User: An N-terminal methionine marks this site on the ATP synthase F subunit. My minibinder has two helices and 70 residues.

Target: MGTVAAIGARTSVGGLALAGVEVLVAEDPDAVRRAWRDLPGTVALVILTASAAETLGAGATGLEPGLTGPLTVVMPR

Starting binder: SYSPKALKALKMLQKVGKDLGKPNDKYAEFVENGKEDEEDEDGLTKADYADIIVDPVNALKELAEIIKNN

Expert: All structures and effects on binding here are model predictions, with no assay behind them. Each trial mutates the incumbent, the best binder so far, and only improvements carry forward.

User: Binder Gln14, in helix 1, hydrogen-bonds to the backbone of target Thr72. Does Q14S compromise recognition?

Expert: No, predicted recognition is essentially unaffected. Serine loses the bond, suggesting that the bond is dispensable.

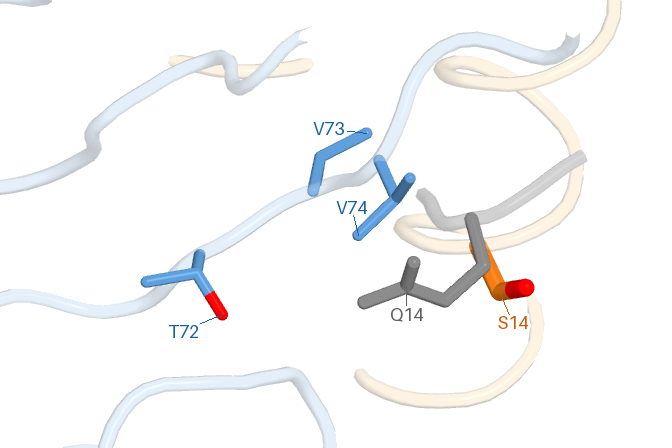
Q14S, old side chain gray and new orange, with target Thr72, Val73 and Val74 in blue. The close-ups each come from a single predicted structure, whose polar contacts are dashed; the text follows the consensus of the predictions, so the two can differ.

User: Binder Ala28 in helix 1 touches target Thr11, and Ile53 in helix 2 touches target Leu16 and Ala19. Is A28R+I53S expected to bind less well than the incumbent?

Expert: Yes, much weaker binding is predicted. No reliable complex emerges. Lost hydrophobic packing may matter, but neither mutation is isolated.

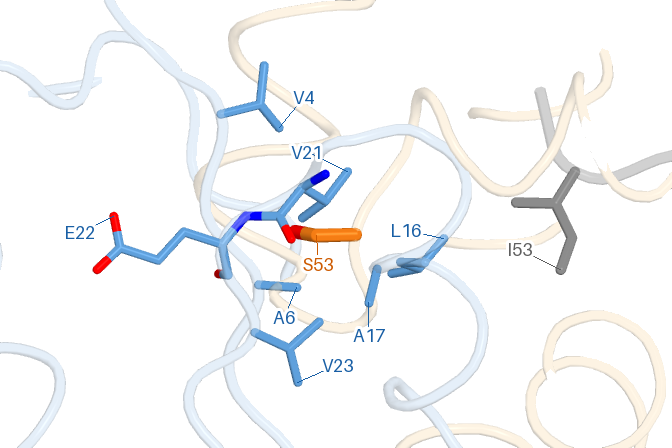
I53S overlaid on the earlier pose, near target Leu16 and Val21.

User: Binder Asn24, in helix 1, grazes target Thr11. Does N24Q render the binder less effective?

Expert: No, it is predicted to be far more effective and becomes the incumbent. Glutamine hydrogen-bonds to the backbone of target Thr11, Ser12 and Gly15 and rests against Ser12 and Val13. A snugger fit here probably outweighs losing binder Glu32's salt bridge to target Arg10.

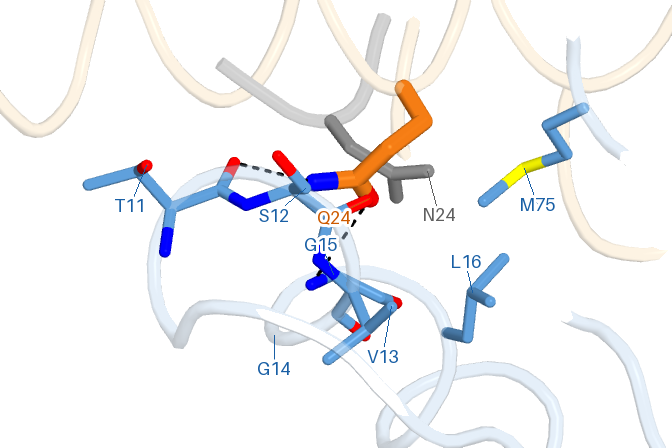
N24Q beside target Thr11 through Leu16.

User: Binder Gln14 and Gln24 make those backbone bonds, and Lys68 in helix 2 touches target Ala44. Does Q14E+Q24A+K68M compromise recognition?

Expert: Yes, predicted recognition suffers badly. The binder has no dependable placement. Truncating Gln24 is a plausible cause, though the other mutations may contribute.

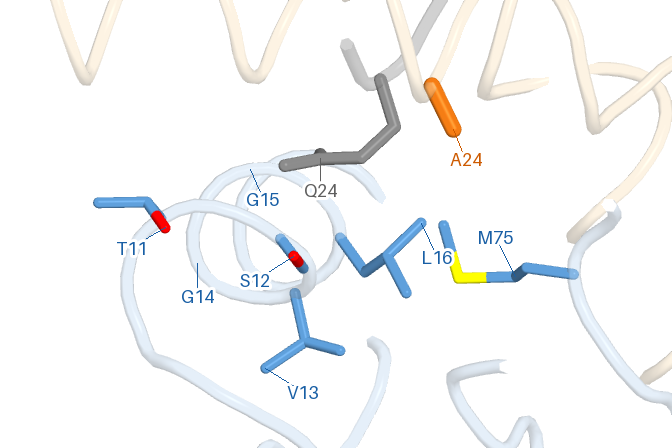
Q24A beside target Thr11, Ser12 and Gly15.

User: Binder Ile53 rests on target Leu16. Would one expect I53K to bind less well?

Expert: Yes, far weaker binding is expected. No convincing complex forms, probably because a charged group suits this hydrophobic patch poorly.

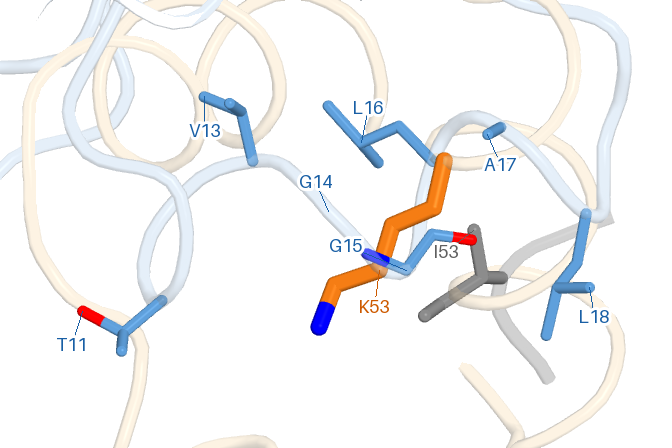
I53K overlaid on the earlier pose, near target Leu16 and Leu18.

User: Binder Gly21 and Ala28 graze target Met75 and Thr11 respectively, while Lys61 in helix 2 touches target Val4. Does G21I+A28S+K61W make the binder less effective?

Expert: Yes, far less effective in the prediction. Its placement becomes uncertain. Added bulk at 21 or 61 may crowd the interface.

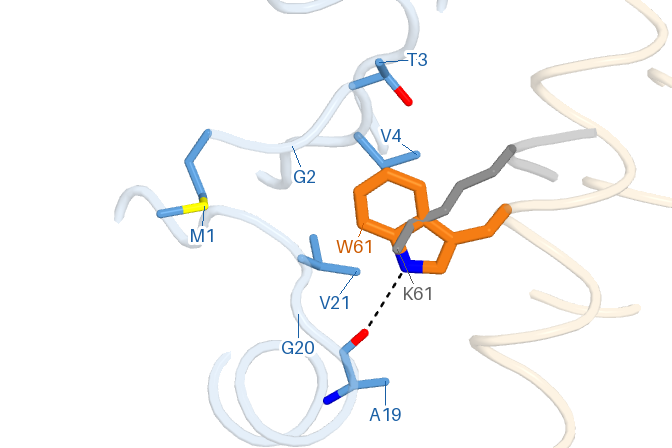
K61W near target Met1, Val4 and Ala19.

User: Binder Val16 and Asp25 in helix 1 and Pro56 in helix 2 lack stable target contacts. Does V16T+D25N+P56K compromise recognition?

Expert: No, predicted recognition improves, giving a new incumbent. The new residues also lack stable contacts, but binder Val54 gains target Leu18, and binder Lys61 reaches target Met1 and the Ala19 backbone. Removing proline may regularize helix 2, although no mutation can take individual credit.

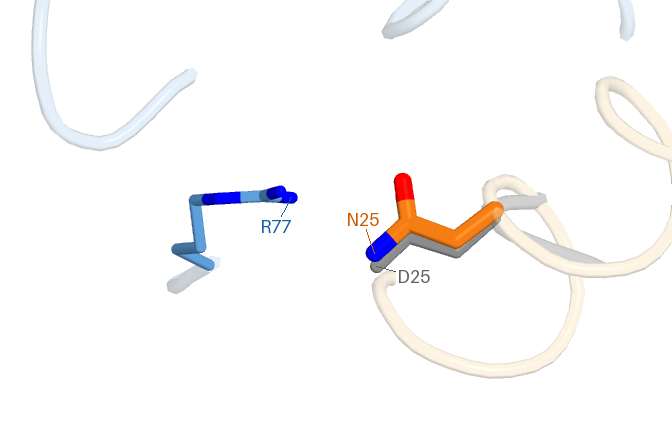
D25N with target Arg77.

User: Binder Tyr2, in a loop, touches and hydrogen-bonds to target Leu63; Val57 in helix 2 meets target Ala19 and Val21. Is Y2V+V57Y expected to bind less well than the incumbent?

Expert: Yes, much weaker binding is predicted. The new valine touches target Pro65 and the new tyrosine adds target Val4, but binder Lys61 loses its backbone bond. The ring may be too large at 57.

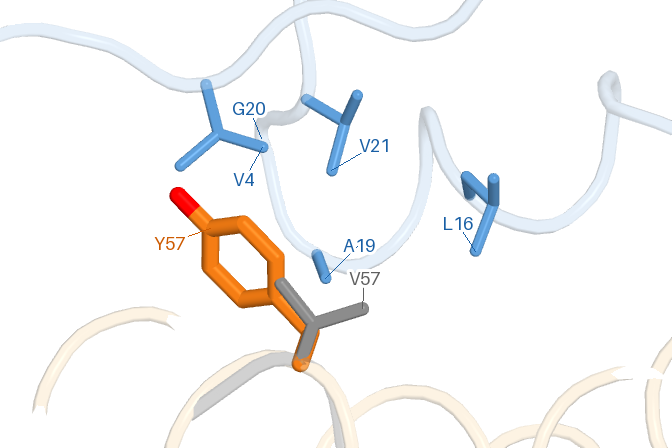
V57Y near target Val4, Ala19 and Val21.

User: Binder Thr16 has no lasting target contact. Does T16I render the binder less effective?

Expert: No, it is modelled as about equally effective. Isoleucine also stays off the target, which probably explains the tolerance.

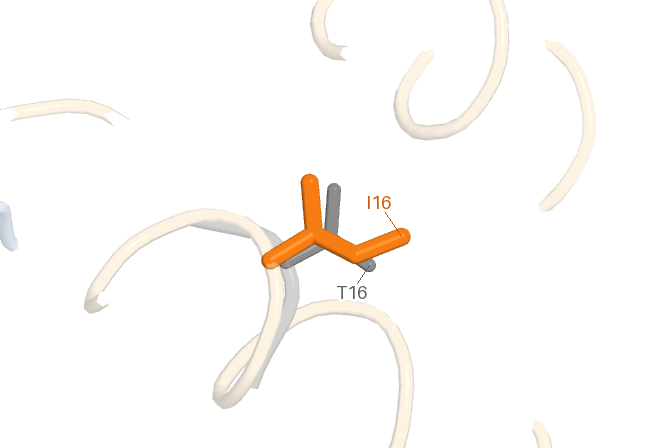
T16I, with no target residue close enough to draw.

User: In helix 1, binder Lys18 touches target Pro76, and Leu20 meets target Leu16, Ile47 and Met75. Binder Val57 sits against target Ala19 and Val21. Does K18G+L20I+V57N compromise recognition?

Expert: Yes, severely, by prediction. No trustworthy arrangement emerges. Glycine may loosen the helix, isoleucine alter the fit, or asparagine bring polarity to a nonpolar patch.

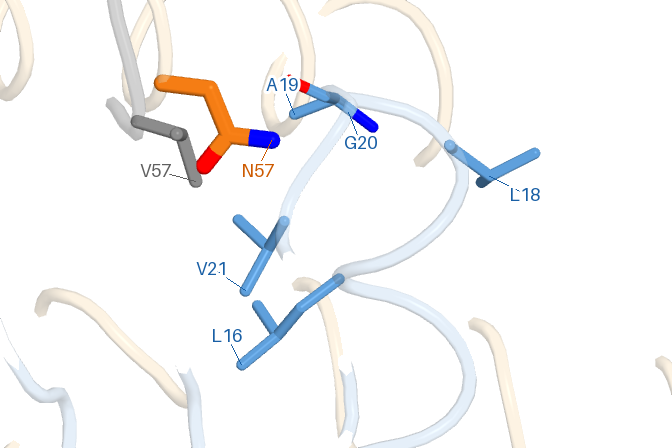
V57N overlaid on the earlier pose, near target Ala19 and Val21.

User: Binder Ser1 has no stable contact, Gly17 in helix 1 skims target Val73 through Pro76, and Glu65 in helix 2 touches target Met1. Would one expect S1T+G17Q+E65D to bind less well?

Expert: Yes, far weaker binding is expected. Glutamine meets target Ile47 and Val73, while binder Gln14, Lys18 and Leu20 all lose contacts. A side chain at 17 may wedge the helix away.

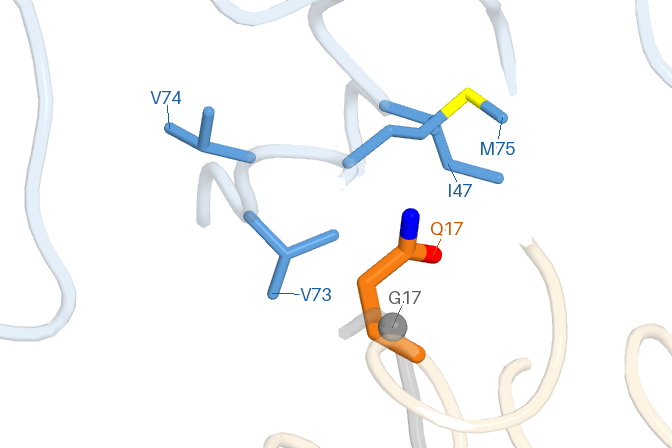
G17Q near target Ile47 and Val73.

User: Binder Tyr27, in helix 1, lies against target Gly15 and Leu18; binder Lys18 and Lys68 touch target Pro76 and Ala44. Does K18M+Y27V+K68I make the binder less effective?

Expert: Yes, it is predicted to be less effective. Methionine keeps target Pro76 and isoleucine finds target Leu71, but valine hardly reaches the tyrosine's former partners. Losing the ring may be the cost.

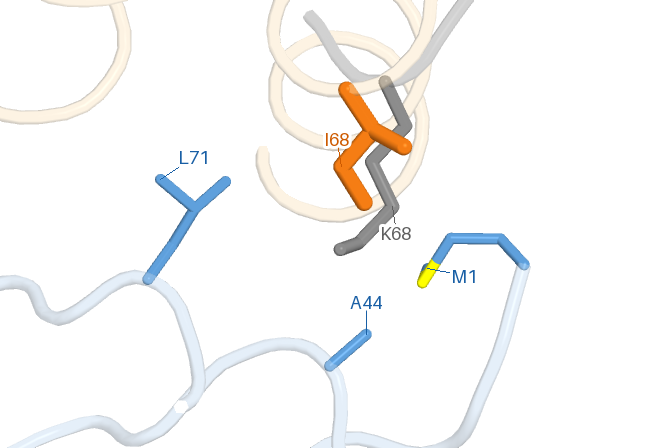
K68I near target Met1, Ala44 and Leu71.

User: Binder Gln24 and Tyr27 engage the target helix between Thr11 and Leu18. Does Q24W+Y27W compromise recognition?

Expert: Yes, computed recognition falls sharply. Both tryptophans make contact, but binder Leu20 and Ile53 lose target Leu16, suggesting that the rings displace neighboring packing.

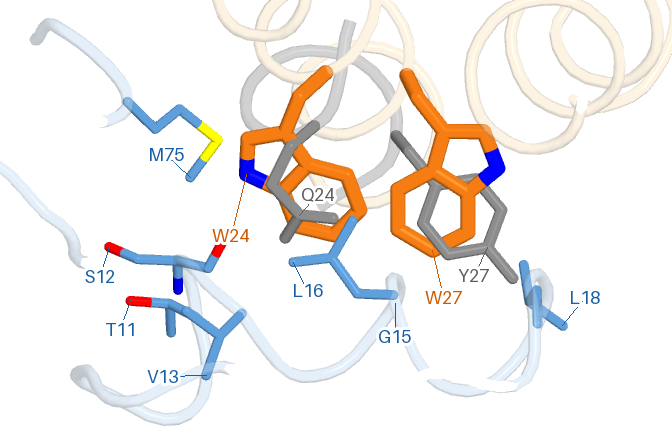
Q24W+Y27W near target Ser12, Gly15 and Leu18.

User: Binder Gln14 bonds to target Thr72 and touches Val73, while binder Lys18 meets target Pro76. Is Q14K+K18E expected to bind less well than the incumbent?

Expert: No, better binding is predicted, and this becomes the incumbent. Lysine keeps the backbone bond, glutamate only brushes target Val74 and Pro76, and binder Leu13 gains target Leu71. Opposite charges a turn apart might stabilize helix 1.

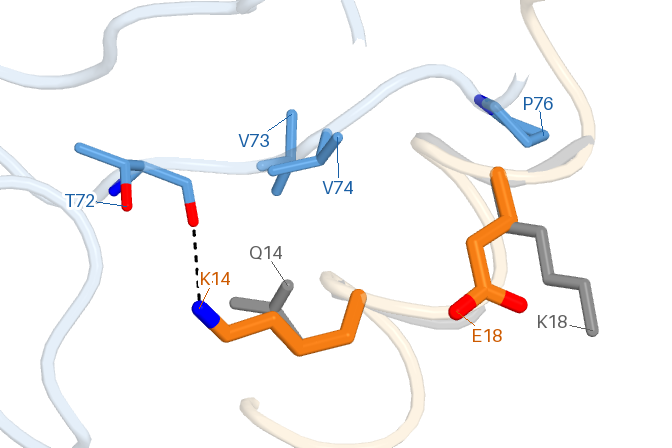
Q14K+K18E near target Thr72, Val74 and Pro76.

User: Binder Lys14 bonds to target Thr72, Asp48 in helix 2 lacks stable contacts, and Lys68 now grazes target Met1 and Gly2. Does K14R+D48E+K68M render the binder less effective?

Expert: No, about equally effective, by prediction. Arginine trades the bond for contact with target Leu63, and methionine meets target Met1 and Ala44. Gains and losses may cancel.

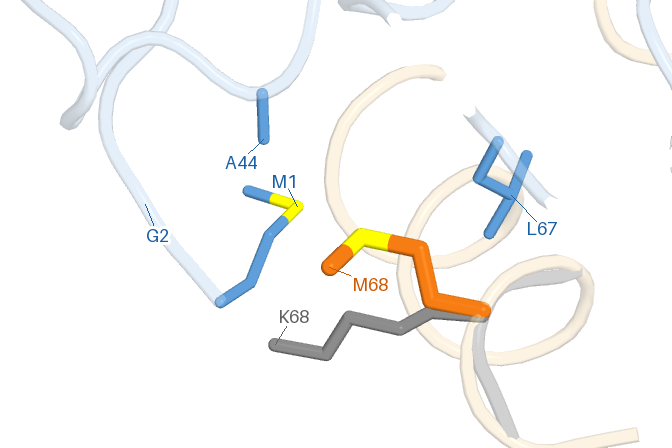
K68M near target Met1 and Ala44.

User: Binder Ser1 brushes target Leu67, and binder Gln24 bonds to target Thr11, Ser12 and Gly15. Does S1N+Q24R compromise recognition?

Expert: Yes, predicted recognition is compromised. Arginine bonds to the backbone of target Pro76 instead, and binder Ile53 loses target Leu16. Arginine may be too long for this niche.

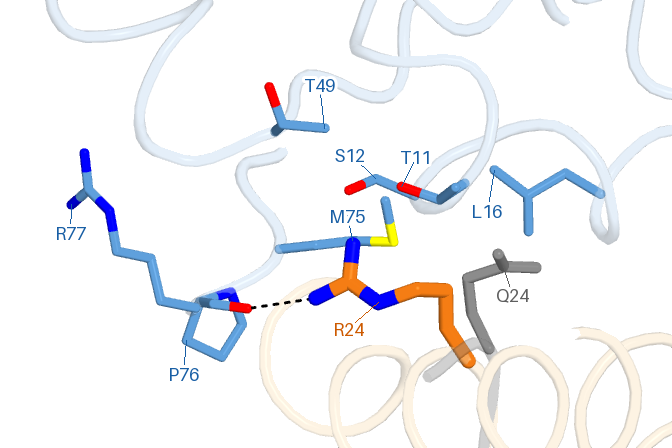
Q24R near target Ser12, Met75 and Pro76.

User: Binder Gly17 skims target Val73 through Pro76, and Val54 in helix 2 touches target Leu18 and Ala19. Would one expect G17W+V54F to bind less well?

Expert: Yes, much weaker binding is expected. The binder finds no reliable placement, plausibly because one or both rings lack room.

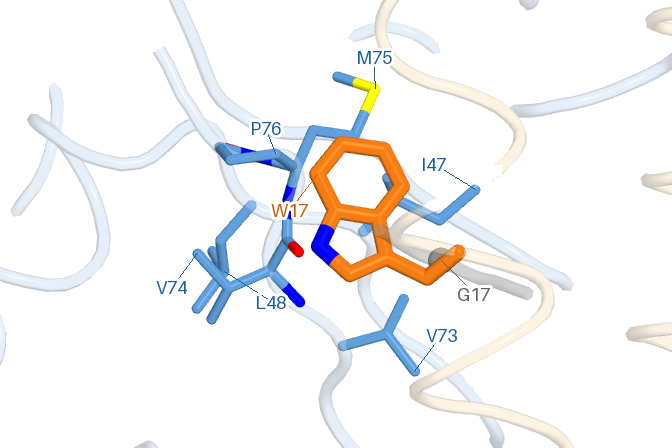
G17W overlaid on the earlier pose, near target Ile47, Val73 and Met75.

User: Binder Tyr2 now only grazes target Leu63, Gly66 and Leu71, while binder Gln24 retains its backbone bonds. Does Y2F+Q24V make the binder less effective?

Expert: No, it is modelled as about equally effective. Phenylalanine makes no stable contact, and valine nestles against target Leu16 and Met75. Compact hydrophobic packing can apparently replace glutamine's hydrogen bonds.

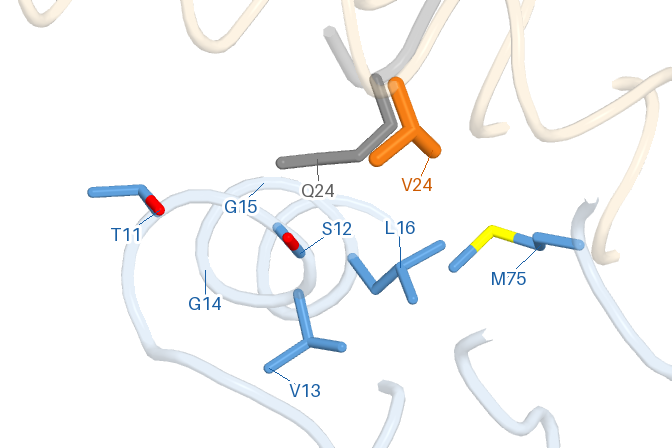
Q24V near target Leu16 and Met75.

User: Binder Glu18 brushes target Val74 and Pro76, Leu60 in helix 2 meets target Leu45 and Ile47, and Glu65 touches and hydrogen-bonds to target Met1. Does E18D+L60Y+E65D compromise recognition?

Expert: Yes, predicted recognition is much poorer. Tyrosine adds target Val73, but binder Asp65 loses the backbone bond. Crowding at 60 or shorter reach at 65 could be responsible.

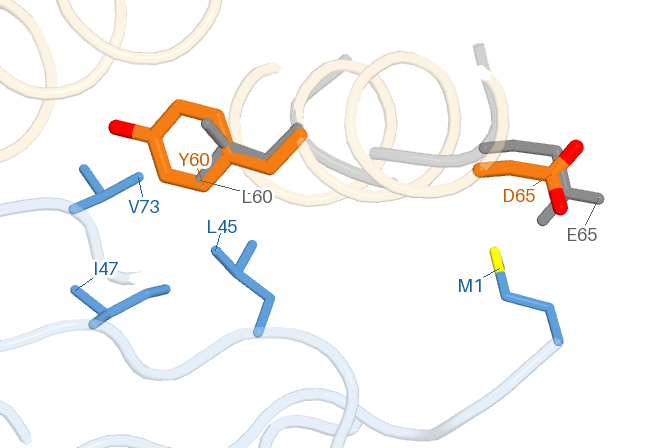
L60Y+E65D near target Met1, Leu45, Ile47 and Val73.

User: Which design comes out best?

Expert: The one carrying Q14K+V16T+K18E+N24Q+D25N+P56K, predicted to bind far better than the start, with a confidently modelled interface.

Final binder: SYSPKALKALKMLKKTGEDLGKPQNKYAEFVENGKEDEEDEDGLTKADYADIIVDKVNALKELAEIIKNN

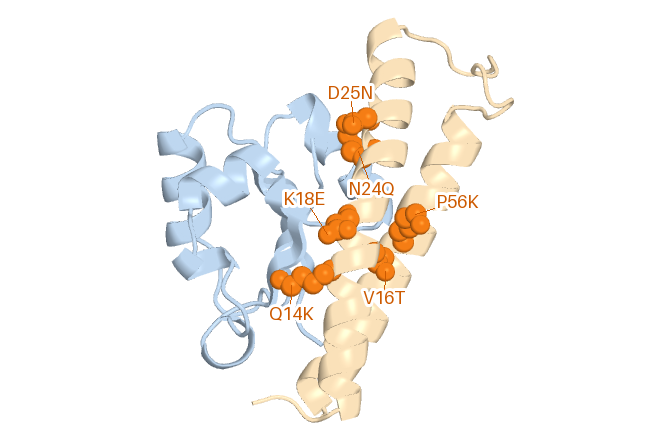
The final complex, target pale blue and binder pale orange, with side chains that differ from the start as orange spheres.

User: What does this target want from a binder?

Expert: The predictions favor a moderately sized aliphatic core. Binder Leu13, Leu20, Leu60 and Ile67 cover the target's strands at Leu45, Ile47, Leu71, Val73 and Met75, while binder Ile53, Val54 and Val57 cover target Leu16, Leu18, Ala19 and Val21, with binder Tyr27 alongside.

At binder position 24, glutamine gives the clearest isolated gain, though valine appears tolerated. Binder Lys14, Lys61 and Glu65 reach the target backbone, but the bond at 14 seems optional. Mutations that may steady the helices are also favored.

The predictions argue against lysine at 53 and, less certainly because the mutations come in groups, against large side chains at 17, 21 and 24, aromatic rings at 54, 57, 60 and 61, and shortening 27 or 65.